# A minibinder against an ArnR1-like winged helix-turn-helix domain

## The covered surface

The binder covered a mostly helical surface of an ArnR1-like winged helix-turn-helix domain-containing protein from Bacillales, where nonpolar side chains lay among polar and charged ones. All structures and binding effects described here were computed, and none was measured.

Target sequence: MDKDYILTDFIVFNSKPDAVPYHYRLSYKIALACLIFGLSCGRSGCSLSKLHMIIVCMYSEKEMVNLLNFVNETNNNYIVLRYDPTVNKTVDFMLAEKIIFQQANGLFRLTKSGIKFFENIMKDQNLLVNEKKFLRDLSSKLTEKLINRIKSSLLG

Starting binder, 71 residues: HKRKYSIAELLFMMLKATDAIFKWVKENPDATLEEVEEKMRELFPGVVGEHPAAEKEYEEMLEFFKKKKNN

Predicted structure:
Amino acid sequence: MDKDYILTDFIVFNSKPDAVPYHYRLSYKIALACLIFGLSCGRSGCSLSKLHMIIVCMYSEKEMVNLLNFVNETNNNYIVLRYDPTVNKTVDFMLAEKIIFQQANGLFRLTKSGIKFFENIMKDQNLLVNEKKFLRDLSSKLTEKLINRIKSSLLG
Amino acid sequence: HKRKYSIAELLFMMLKATDAIFKWVKENPDATLEEVEEKMRELFPGVVGEHPAAEKEYEEMLEFFKKKKNN
Repeated sequence: MDKDYILTDFIVFNSKPDAVPYHYRLSYKIALACLIFGLSCGRSGCSLSKLHMIIVCMYSEKEMVNLLNFVNETNNNYIVLRYDPTVNKTVDFMLAEKIIFQQANGLFRLTKSGIKFFENIMKDQNLLVNEKKFLRDLSSKLTEKLINRIKSSLLG
Repeated sequence: HKRKYSIAELLFMMLKATDAIFKWVKENPDATLEEVEEKMRELFPGVVGEHPAAEKEYEEMLEFFKKKKNN
């Protein structure tokens, strides 16, 4: 159940004819990551798991609403950790190009270069408007503690 | 120091250019593939050659539009 469900990730089976490059462009993926770090991670940074969960939800308005409903409720609602290998590739590129760095505790943060990229996106009021709104609404409500709780529920 | 732009600046230019071409194609649904290619050359003037990752993204965008116009 757990492994088969993970391997059948929502993104892998949500194929529209050749629509994938629209959401999987490297520049767009880096932009989403930088927005997440700037708007939803706080000063402590984000884990790889948190980055995966938020990015994958951002491909669909329905999934964005589901994530917001989850973080705004206190009950033990079910949510699926999704995996997208392009997120790992994006993180590797960002590390190599020094857009982000990994702290000793394993969490990632923006470098000065990454902050500049984030600020340029935020200055452009017509760029990534829906993504910015979602991440402002999500804020820091999806904590690393909550991520770990979700992971424990799936393995249990 | 050989590059005019940092990778972050180049990726931001790519992000803006790709956003612009998708908007243009939406506003010009009857545009031929040749017209889309010409518009892409206008929007991406020379920044593509600054980094292999930008060049790859540009080529992937062209392939995407080629497939879309053949449908």

The binder's first helix ran across target Phe117, Ile121 and Leu127 toward Tyr22. Its third helix lay beside target Phe93 and the stretch from Pro21 to Ser27. Each variant carried several swaps in the binder and was compared with the running best, initially the starting design.

## The first helix and the edge at target Tyr22

With Thr18Lys/Phe22Tyr/Phe64Tyr applied, predicted binding was greatly reduced. Binder Thr18 had hydrogen-bonded to target Arg25. The longer lysine bonded to target Ser27 instead and lay against Tyr22 and Arg25, where its positive charge may have been unwelcome. Both new tyrosines touched target Pro21, while binder Leu15 lost contact with Ser27.

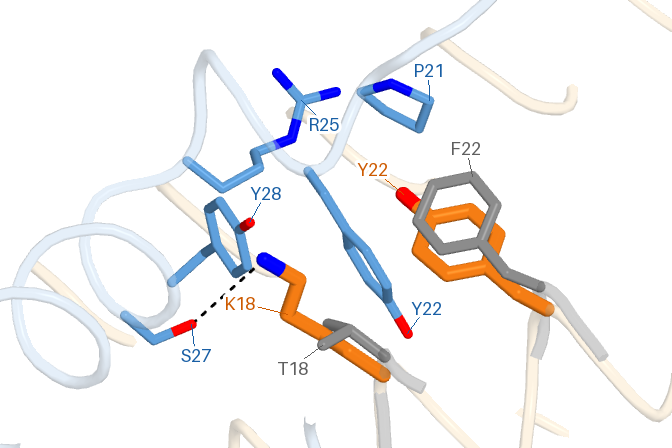
Phe22Tyr and Thr18Lys near target Pro21, Tyr22, Arg25 and Ser27, with old side chains in gray, new ones in orange and target residues in blue. In every panel, a dashed line is a polar contact in that particular model; the text follows the consensus of the predictions, so the two can differ.

The binder was given Leu15Tyr/Lys16Ser/Asp19Glu/Glu57Val, and the predicted outcome was a steep decline. No reliable bound arrangement emerged. Binder Leu15 had nestled among target Ser27, Ala31, Ile121 and Leu127, Lys16 had formed a salt bridge with target Asp124, and Glu57 had hydrogen-bonded to target Leu26 and Ser27. Serine and valine could not be expected to replace those polar links.

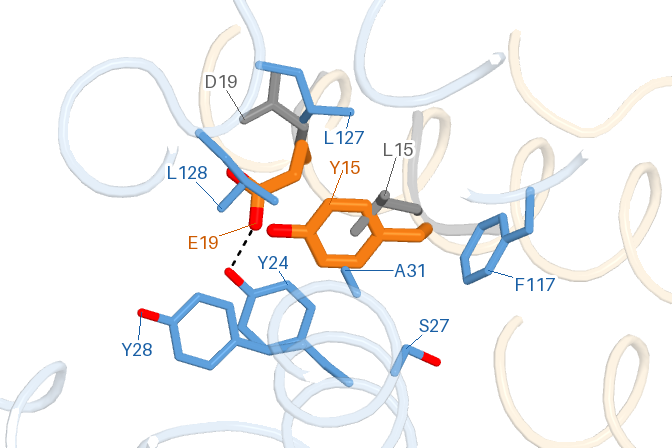
Leu15Tyr and Asp19Glu near target Ser27, Ala31, Leu127 and Leu128.

Set against Ile7Val/Asp19Ile/Phe22Met/Phe64Asn, the running best was predicted to be the better binder. The variant sat differently: binder residue 7 moved from target Glu97 to Ile99, and residue 19 from Leu127 to Leu128. The methionine still met target Tyr22, but the asparagine gave up Pro21 and only grazed Arg25. Binder Leu15 lost Ser27 and Leu127, and Thr18 its bond to Arg25, losses that may have outweighed the new contacts.

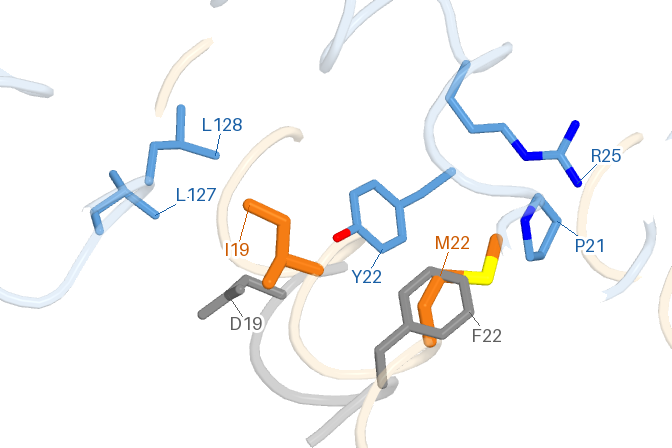
Phe22Met and Asp19Ile near target Tyr22, Arg25, Leu127 and Leu128.

With Ala8Val/Lys23Leu/Ala53Ser in place, binding was expected to be much weaker. Valine added target Ser113 to the alanine's contact with Phe117, and binder residue 23 remained off the interface. As the binder moved, its residues 51 and 53 left target Phe93, and Glu57 lost its bonds to the backbone of target Leu26 and Ser27. New contacts around target Ala19 to Pro21 apparently did not compensate.

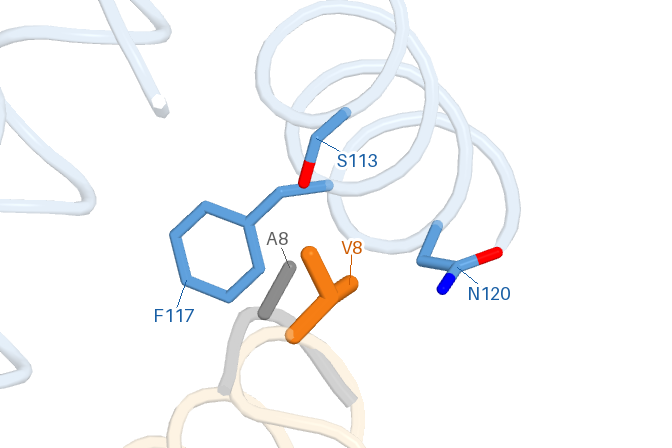
Ala8Val near target Ser113, Phe117 and Asn120.

Lys16Pro/Phe22Trp/Glu57Leu brought a sharp fall in predicted binding, and the complex could not be modelled with confidence. Proline probably disturbed the first helix, besides removing the charge that had paired with target Asp124. Leucine lacked the side-chain oxygens with which binder Glu57 had held target Leu26 and Ser27. The effect of a larger ring beside target Tyr22 could not be separated out.

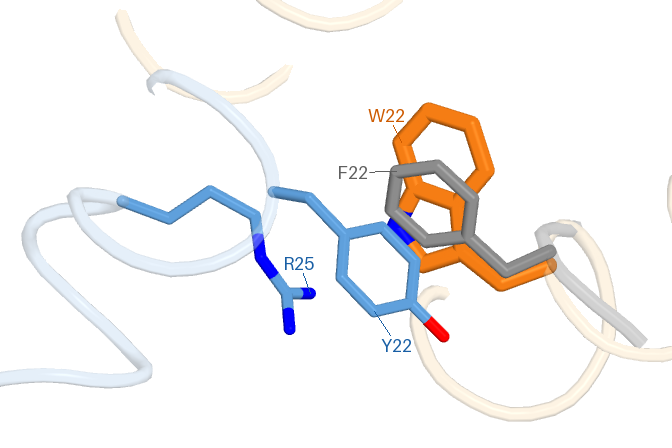
Phe22Trp near target Tyr22 and Arg25, with the variant laid onto the earlier design's pose.

## The flanks at target Glu97 and Arg25

Ile7Glu/His51Tyr/Ala53Ser/Met61Ile was predicted to leave the running best far ahead. Binder Ile7 had rested against target Glu97, and glutamate put a second negative charge there, a likely source of repulsion. Ser53 stayed on target Phe93, but Tyr51 left it, and Ile61 only brushed target Tyr24 where methionine had met Arg25. The displaced binder also lost the bond from Thr18 to Arg25 and the contact from Phe22 to target Tyr22.

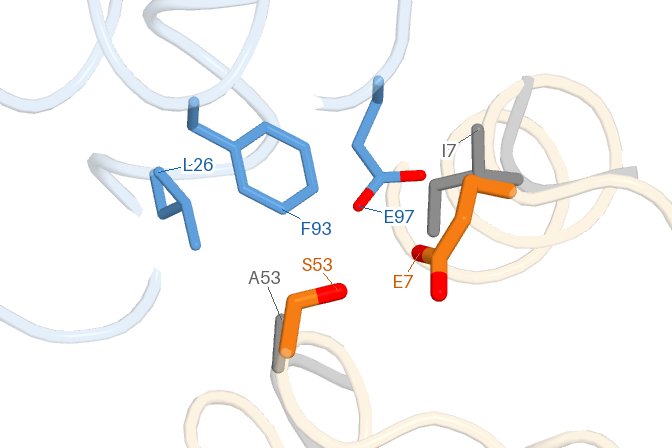
Ile7Glu and Ala53Ser near target Leu26, Phe93 and Glu97.

With Phe22Tyr/Gly46Asp/Lys56Arg applied, binding was presumably maintained, and the running best was kept. The tyrosine lay against target Tyr22 as phenylalanine had, and its hydroxyl found no partner on the target. Binder positions 46 and 56 had no lasting contact with the target before or after. Binder Glu57 lost its bond to the Leu26 backbone without evident cost.

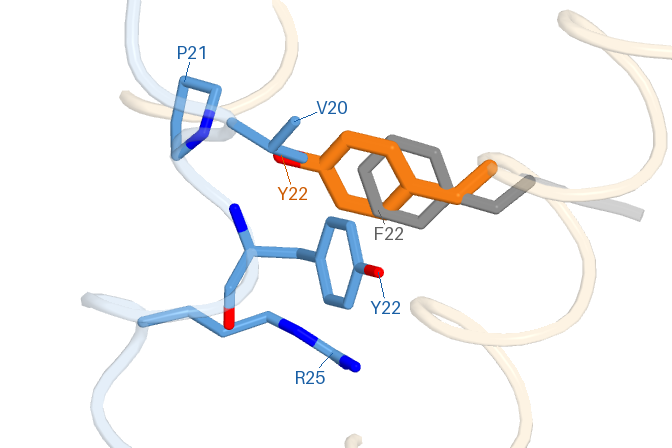
Phe22Tyr near target Val20, Pro21, Tyr22 and Arg25.

The binder received Ile7His/Ala8Ser/Phe12Leu/Leu15Tyr, and the computed outcome was a large decline. Histidine bonded to the backbone of target Glu97, and serine touched Lys116 and Phe117. Binder Phe12 had spanned target Phe117, Asn120, Ile121 and Leu127, whereas leucine reached only Phe117. Tyr15 traded Ile121 for Tyr28 and Leu128, and binder Leu11 lost Ile30, suggesting a poorer fit in the nonpolar center.

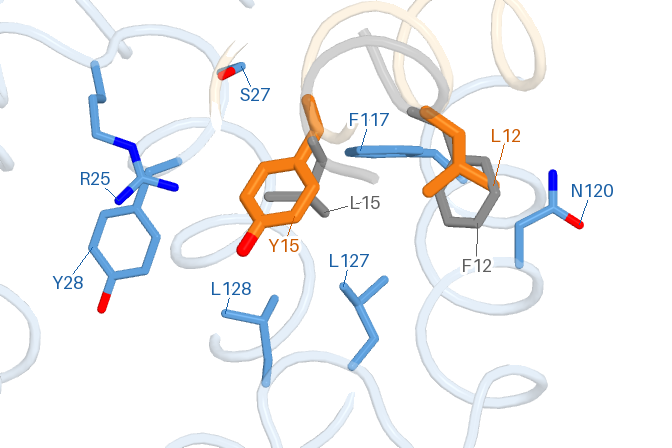
Leu15Tyr and Phe12Leu near target Ser27, Tyr28, Phe117 and Leu127.

With Phe22Tyr/Lys26Asp/Asn71Gln, the running best was predicted to be outperformed, and these swaps were carried forward. Binder Tyr22 kept its contact with target Tyr22 and now hydrogen-bonded to Arg25, which also gained a salt bridge from binder Glu60 but lost its bond to Thr18. Binder Ile7 reached target Ile99, and Leu15 exchanged Ser27 for Phe117. Positions 26 and 71 stayed off the interface. Since Phe22Tyr had brought no predicted gain in other company, it could not take the credit alone.

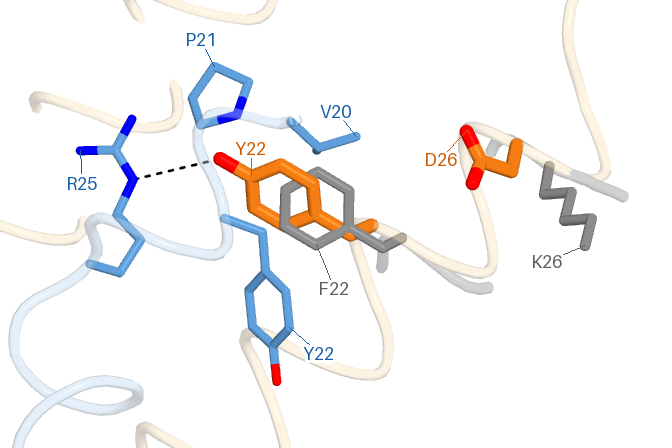
Phe22Tyr and Lys26Asp, with target Pro21, Tyr22 and Arg25.

## The patch around target Phe117 and its borders

With Leu11Ala/Phe12Trp/Leu15Ala/Met61Gln applied, predicted binding was severely reduced, and no dependable pose was found. Binder Leu11 had covered target Ile30, Ile99 and Phe117, and Leu15 had covered Ala31, Phe117, Ile121 and Leu127. Alanines probably left hollows that a bulkier residue 12 could not fill. The swap at 61 also removed the methionine lying along target Arg25.

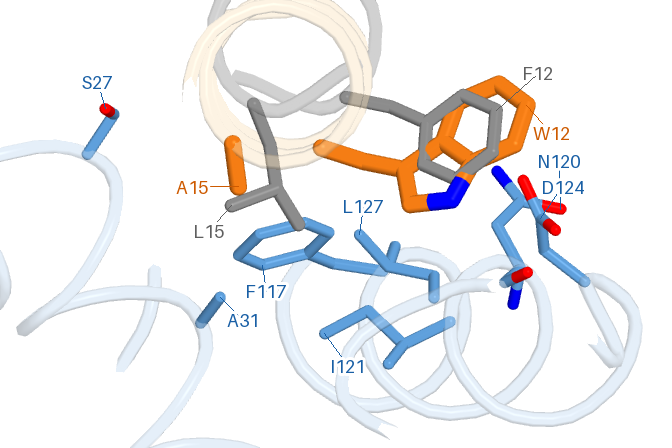
Phe12Trp and Leu15Ala near target Ala31, Phe117, Ile121 and Leu127.

A change to Arg3Lys/Phe12Gln/Lys16Arg gave a decline in expected binding. Glutamine stayed against target Phe117 and hydrogen-bonded to Asn120, but lost Ile121 and Leu127. Arginine preserved the salt bridge to target Asp124, although binder residues 16 and 19 both left Leu127, and residue 3 remained out of contact. The new hydrogen bond seemed a poor exchange for nonpolar coverage.

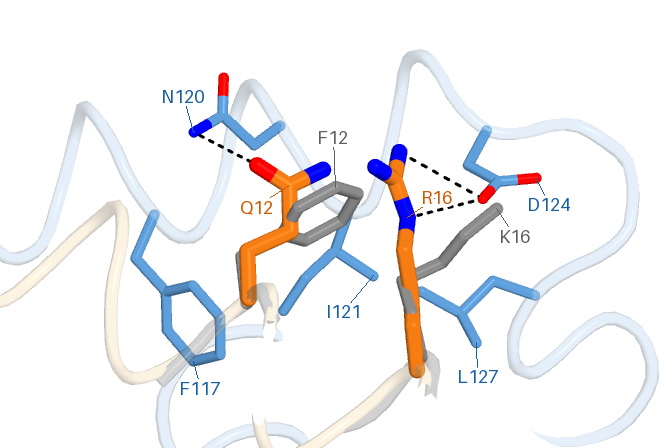
Phe12Gln and Lys16Arg near target Phe117, Asn120, Asp124 and Leu127.

Beside Phe12Tyr/Leu15Ile/Glu57Thr/Glu60Leu, the running best was predicted to be much the better binder. Tyrosine kept the phenylalanine's contacts and added a hydrogen bond to target Asp124, while isoleucine exchanged Ile121 for Ser27. The heavier damage probably lay on the third helix, where binder Glu57 had bonded to target Leu26 and Ser27, and Glu60 to Arg25. Their replacements met only target His23, the threonine faintly, and binder Tyr22 and Met61 also let go of Arg25.

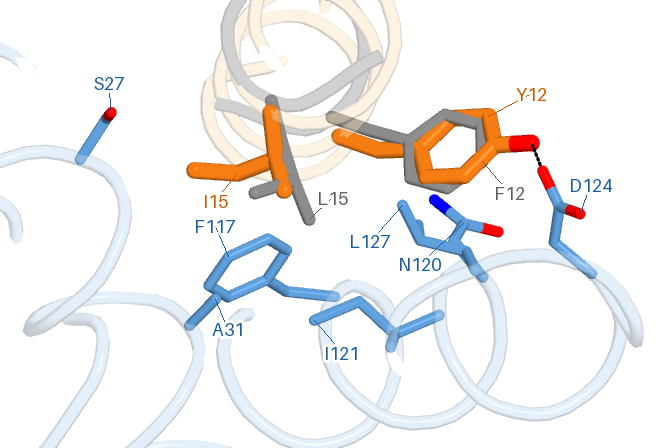
Leu15Ile and Phe12Tyr near target Ser27, Phe117, Ile121 and Asp124.

With Ala8Asp/Asp19Leu/His51Asn/Phe64Tyr applied, binding was presumably enhanced, and this variant became the running best. Aspartate kept the alanine's contacts with target Lys116 and Phe117, perhaps suited by the lysine's charge, though no salt bridge appeared. Leucine met target Tyr22 and Leu128, a fitting setting for a nonpolar side chain, where Asp19 had touched Leu127. Binder Thr18 gained a bond to target Ser27, and Glu57 a salt bridge to Arg25. The predicted gain came even though binder residue 51 left target Phe93 and Glu97, and residue 64 left Pro21.

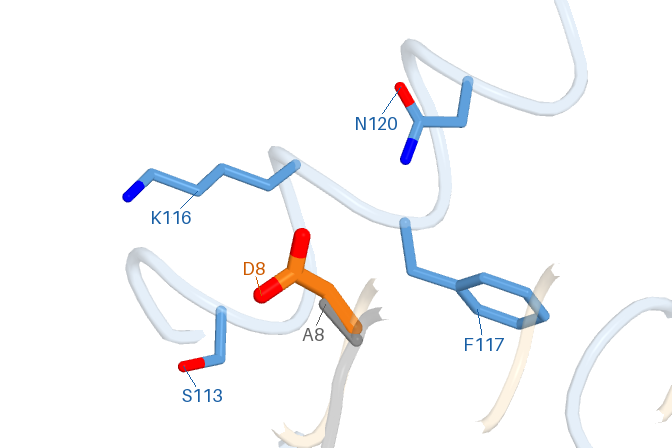
Ala8Asp near target Ser113, Lys116, Phe117 and Asn120.

The swaps Ile7Phe/Asp8Leu/Leu11Ala/Glu57Ser led to a decline in modelled binding. Phenylalanine added target Phe93 to the isoleucine's contacts, and Leu8 traded Lys116 for Ser113. Ala11 kept Phe117 but fell short of Ile30 and Ile99. Ser57 no longer engaged the target, forfeiting the glutamate's links to Arg25, Leu26 and Ser27. The two shortened side chains were the likeliest causes.

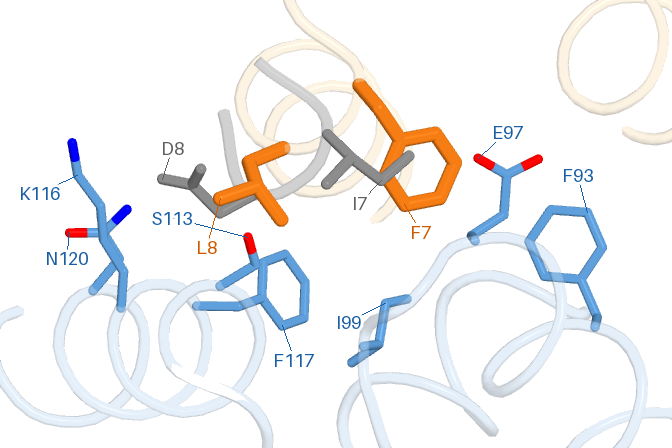
Asp8Leu and Ile7Phe near target Phe93, Glu97, Ile99, Lys116 and Phe117.

Ile7Gly/Phe12Leu/Leu15Lys/Leu19Ser was expected to fall far short of the running best, and its placement on the target was uncertain. The swaps stripped nonpolar bulk from the binder face that had run from target Ile99 across Phe117 to Leu128. Lysine at 15 would also have brought a charge among target Ala31, Ile121 and Leu127, probably at considerable cost.

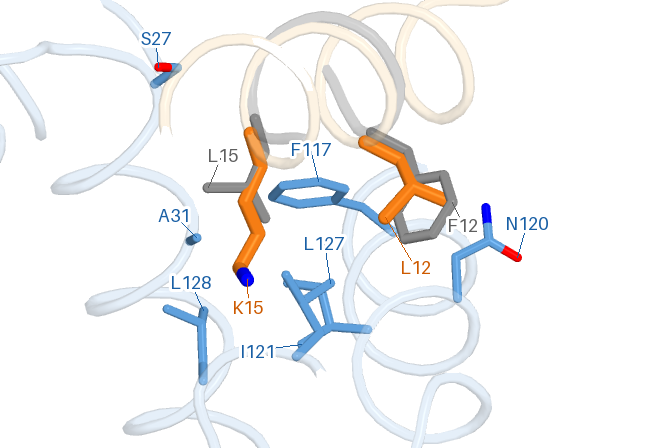
Leu15Lys and Phe12Leu near target Ala31, Phe117, Ile121 and Leu127, with the variant laid onto the earlier design's pose.

## The two helices around target Ser27

With Asp8Arg/Leu15Asn/Ala53Ile/Met61Glu applied, predicted binding was much reduced. Arginine bonded to target Ser113 but brought its positive charge near Lys116. Asparagine bonded to the Ser27 backbone and gave up all the leucine's nonpolar contacts, while binder Ile7 and Leu11 lost target Ile99. Ile53 stayed on target Phe93, and Glu61 formed a salt bridge with Arg25, but the new polar links apparently could not offset the loosened center.

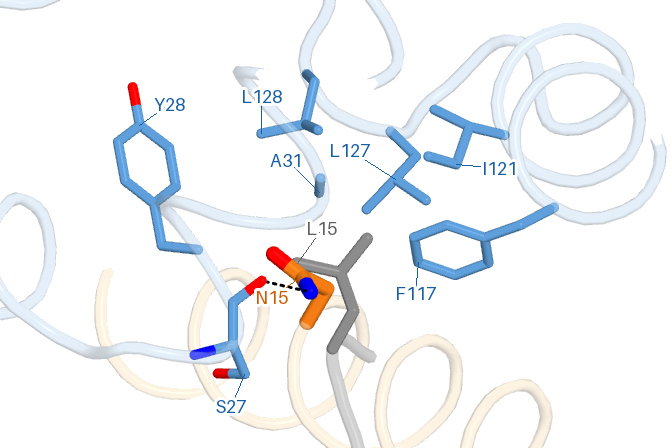
Leu15Asn near target Ser27, Ala31, Phe117, Ile121 and Leu127.

The binder was altered by Leu19Glu/Tyr22Phe/Glu50Gln/Glu57Gln, and the predicted result was a decline. Glu19 only skimmed target Tyr28, Leu127 and Leu128, Phe22 came away from the target, and residue 50 remained out of contact. Gln57 still bonded to target Ser27 but lost Leu26 and, being neutral, the salt bridge to Arg25. Binder Glu60 also lost its bridge, and Thr18 its bond to Ser27, so a weakened polar network was a plausible explanation.

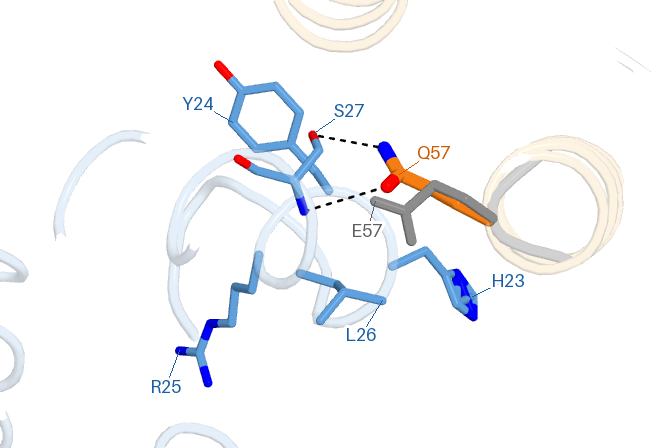
Glu57Gln near target Arg25, Leu26 and Ser27.

Against Asp8Pro/Leu11Tyr/Leu15Met/Glu57Leu, the running best was predicted to bind far better. The variant yielded no trustworthy complex, so its contacts could not be read. Proline may have distorted the first helix, and tyrosine may have crowded the space that binder Leu11 had filled between target Ile30, Ile99 and Phe117. Leucine at 57 again removed the polar group facing target Arg25 to Ser27.

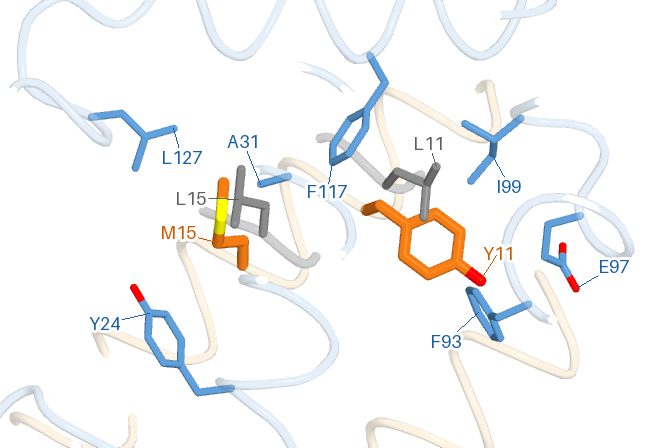
Leu15Met and Leu11Tyr near target Ala31, Ile99, Phe117 and Leu127.

With Leu15Tyr/Ala53Thr/Glu57Gly/Glu60Pro applied, expected binding dropped steeply, and no convincing binding position was obtained. Both glutamates that had paired with target Arg25 were gone, and glycine and proline probably destabilized the third helix. Tyrosine at 15 may also have been too large for the leucine's site beside target Ala31 and Ile121.

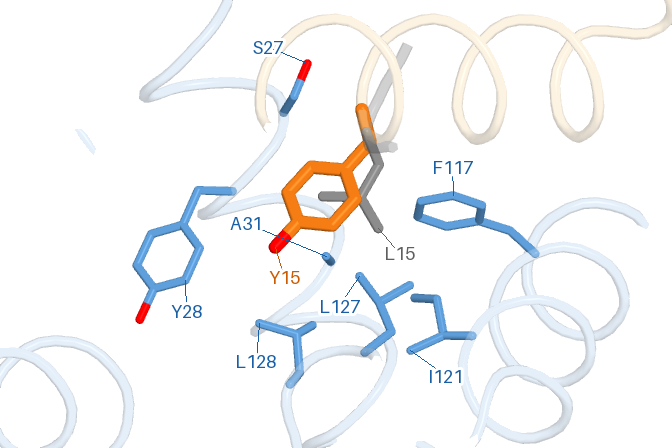
Leu15Tyr near target Ser27, Ala31, Phe117, Ile121 and Leu127.

## The final interface

The best design overall carried Ala8Asp/Asp19Leu/Phe22Tyr/Lys26Asp/His51Asn/Phe64Tyr/Asn71Gln. It was predicted to bind better than the starting design, with a confidently modelled interface.

Final binder: HKRKYSIDELLFMMLKATLAIYKWVDENPDATLEEVEEKMRELFPGVVGENPAAEKEYEEMLEYFKKKKNQ

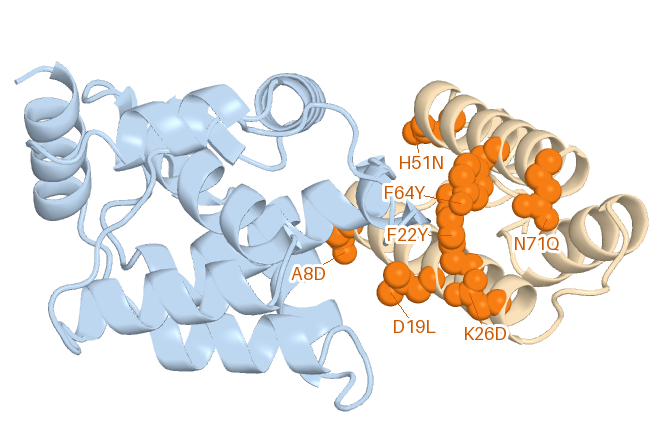
The whole final complex, with the target in pale blue, the binder in pale orange and side chains that differ from the start as orange spheres.

Because swaps always came in groups, the preferences at single positions remained inferences. The predictions favored a nonpolar center of binder Leu11, Phe12 and Leu15 over target Ile30, Ala31, Ile99, Phe117, Ile121 and Leu127. Every variant that replaced Leu15 fared far worse. Around this center they favored Ile7 beside target Ile99, Leu19 against target Tyr22 and Leu128, Ala53 on target Phe93, and a positive residue at 16 facing target Asp124. Alanine or aspartate suited position 8, beside target Lys116.

The other favored anchor was polar. Binder Glu57 hydrogen-bonded to the backbone of target Leu26 and Ser27 and to the Ser27 side chain, and shared target Arg25 with Glu60. Every variant that replaced Glu57 lost ground. The hydroxyls of binder Thr18 and Tyr22 completed this network, with Met61 lying along Arg25, whereas direct contacts from positions 51 and 64 appeared dispensable.

The predictions disfavored shrinking the central side chains or making them polar, placing tyrosine at 15, removing the glutamate at 57, introducing proline into the contacting helices, and setting a like charge beside target Glu97 or Lys116.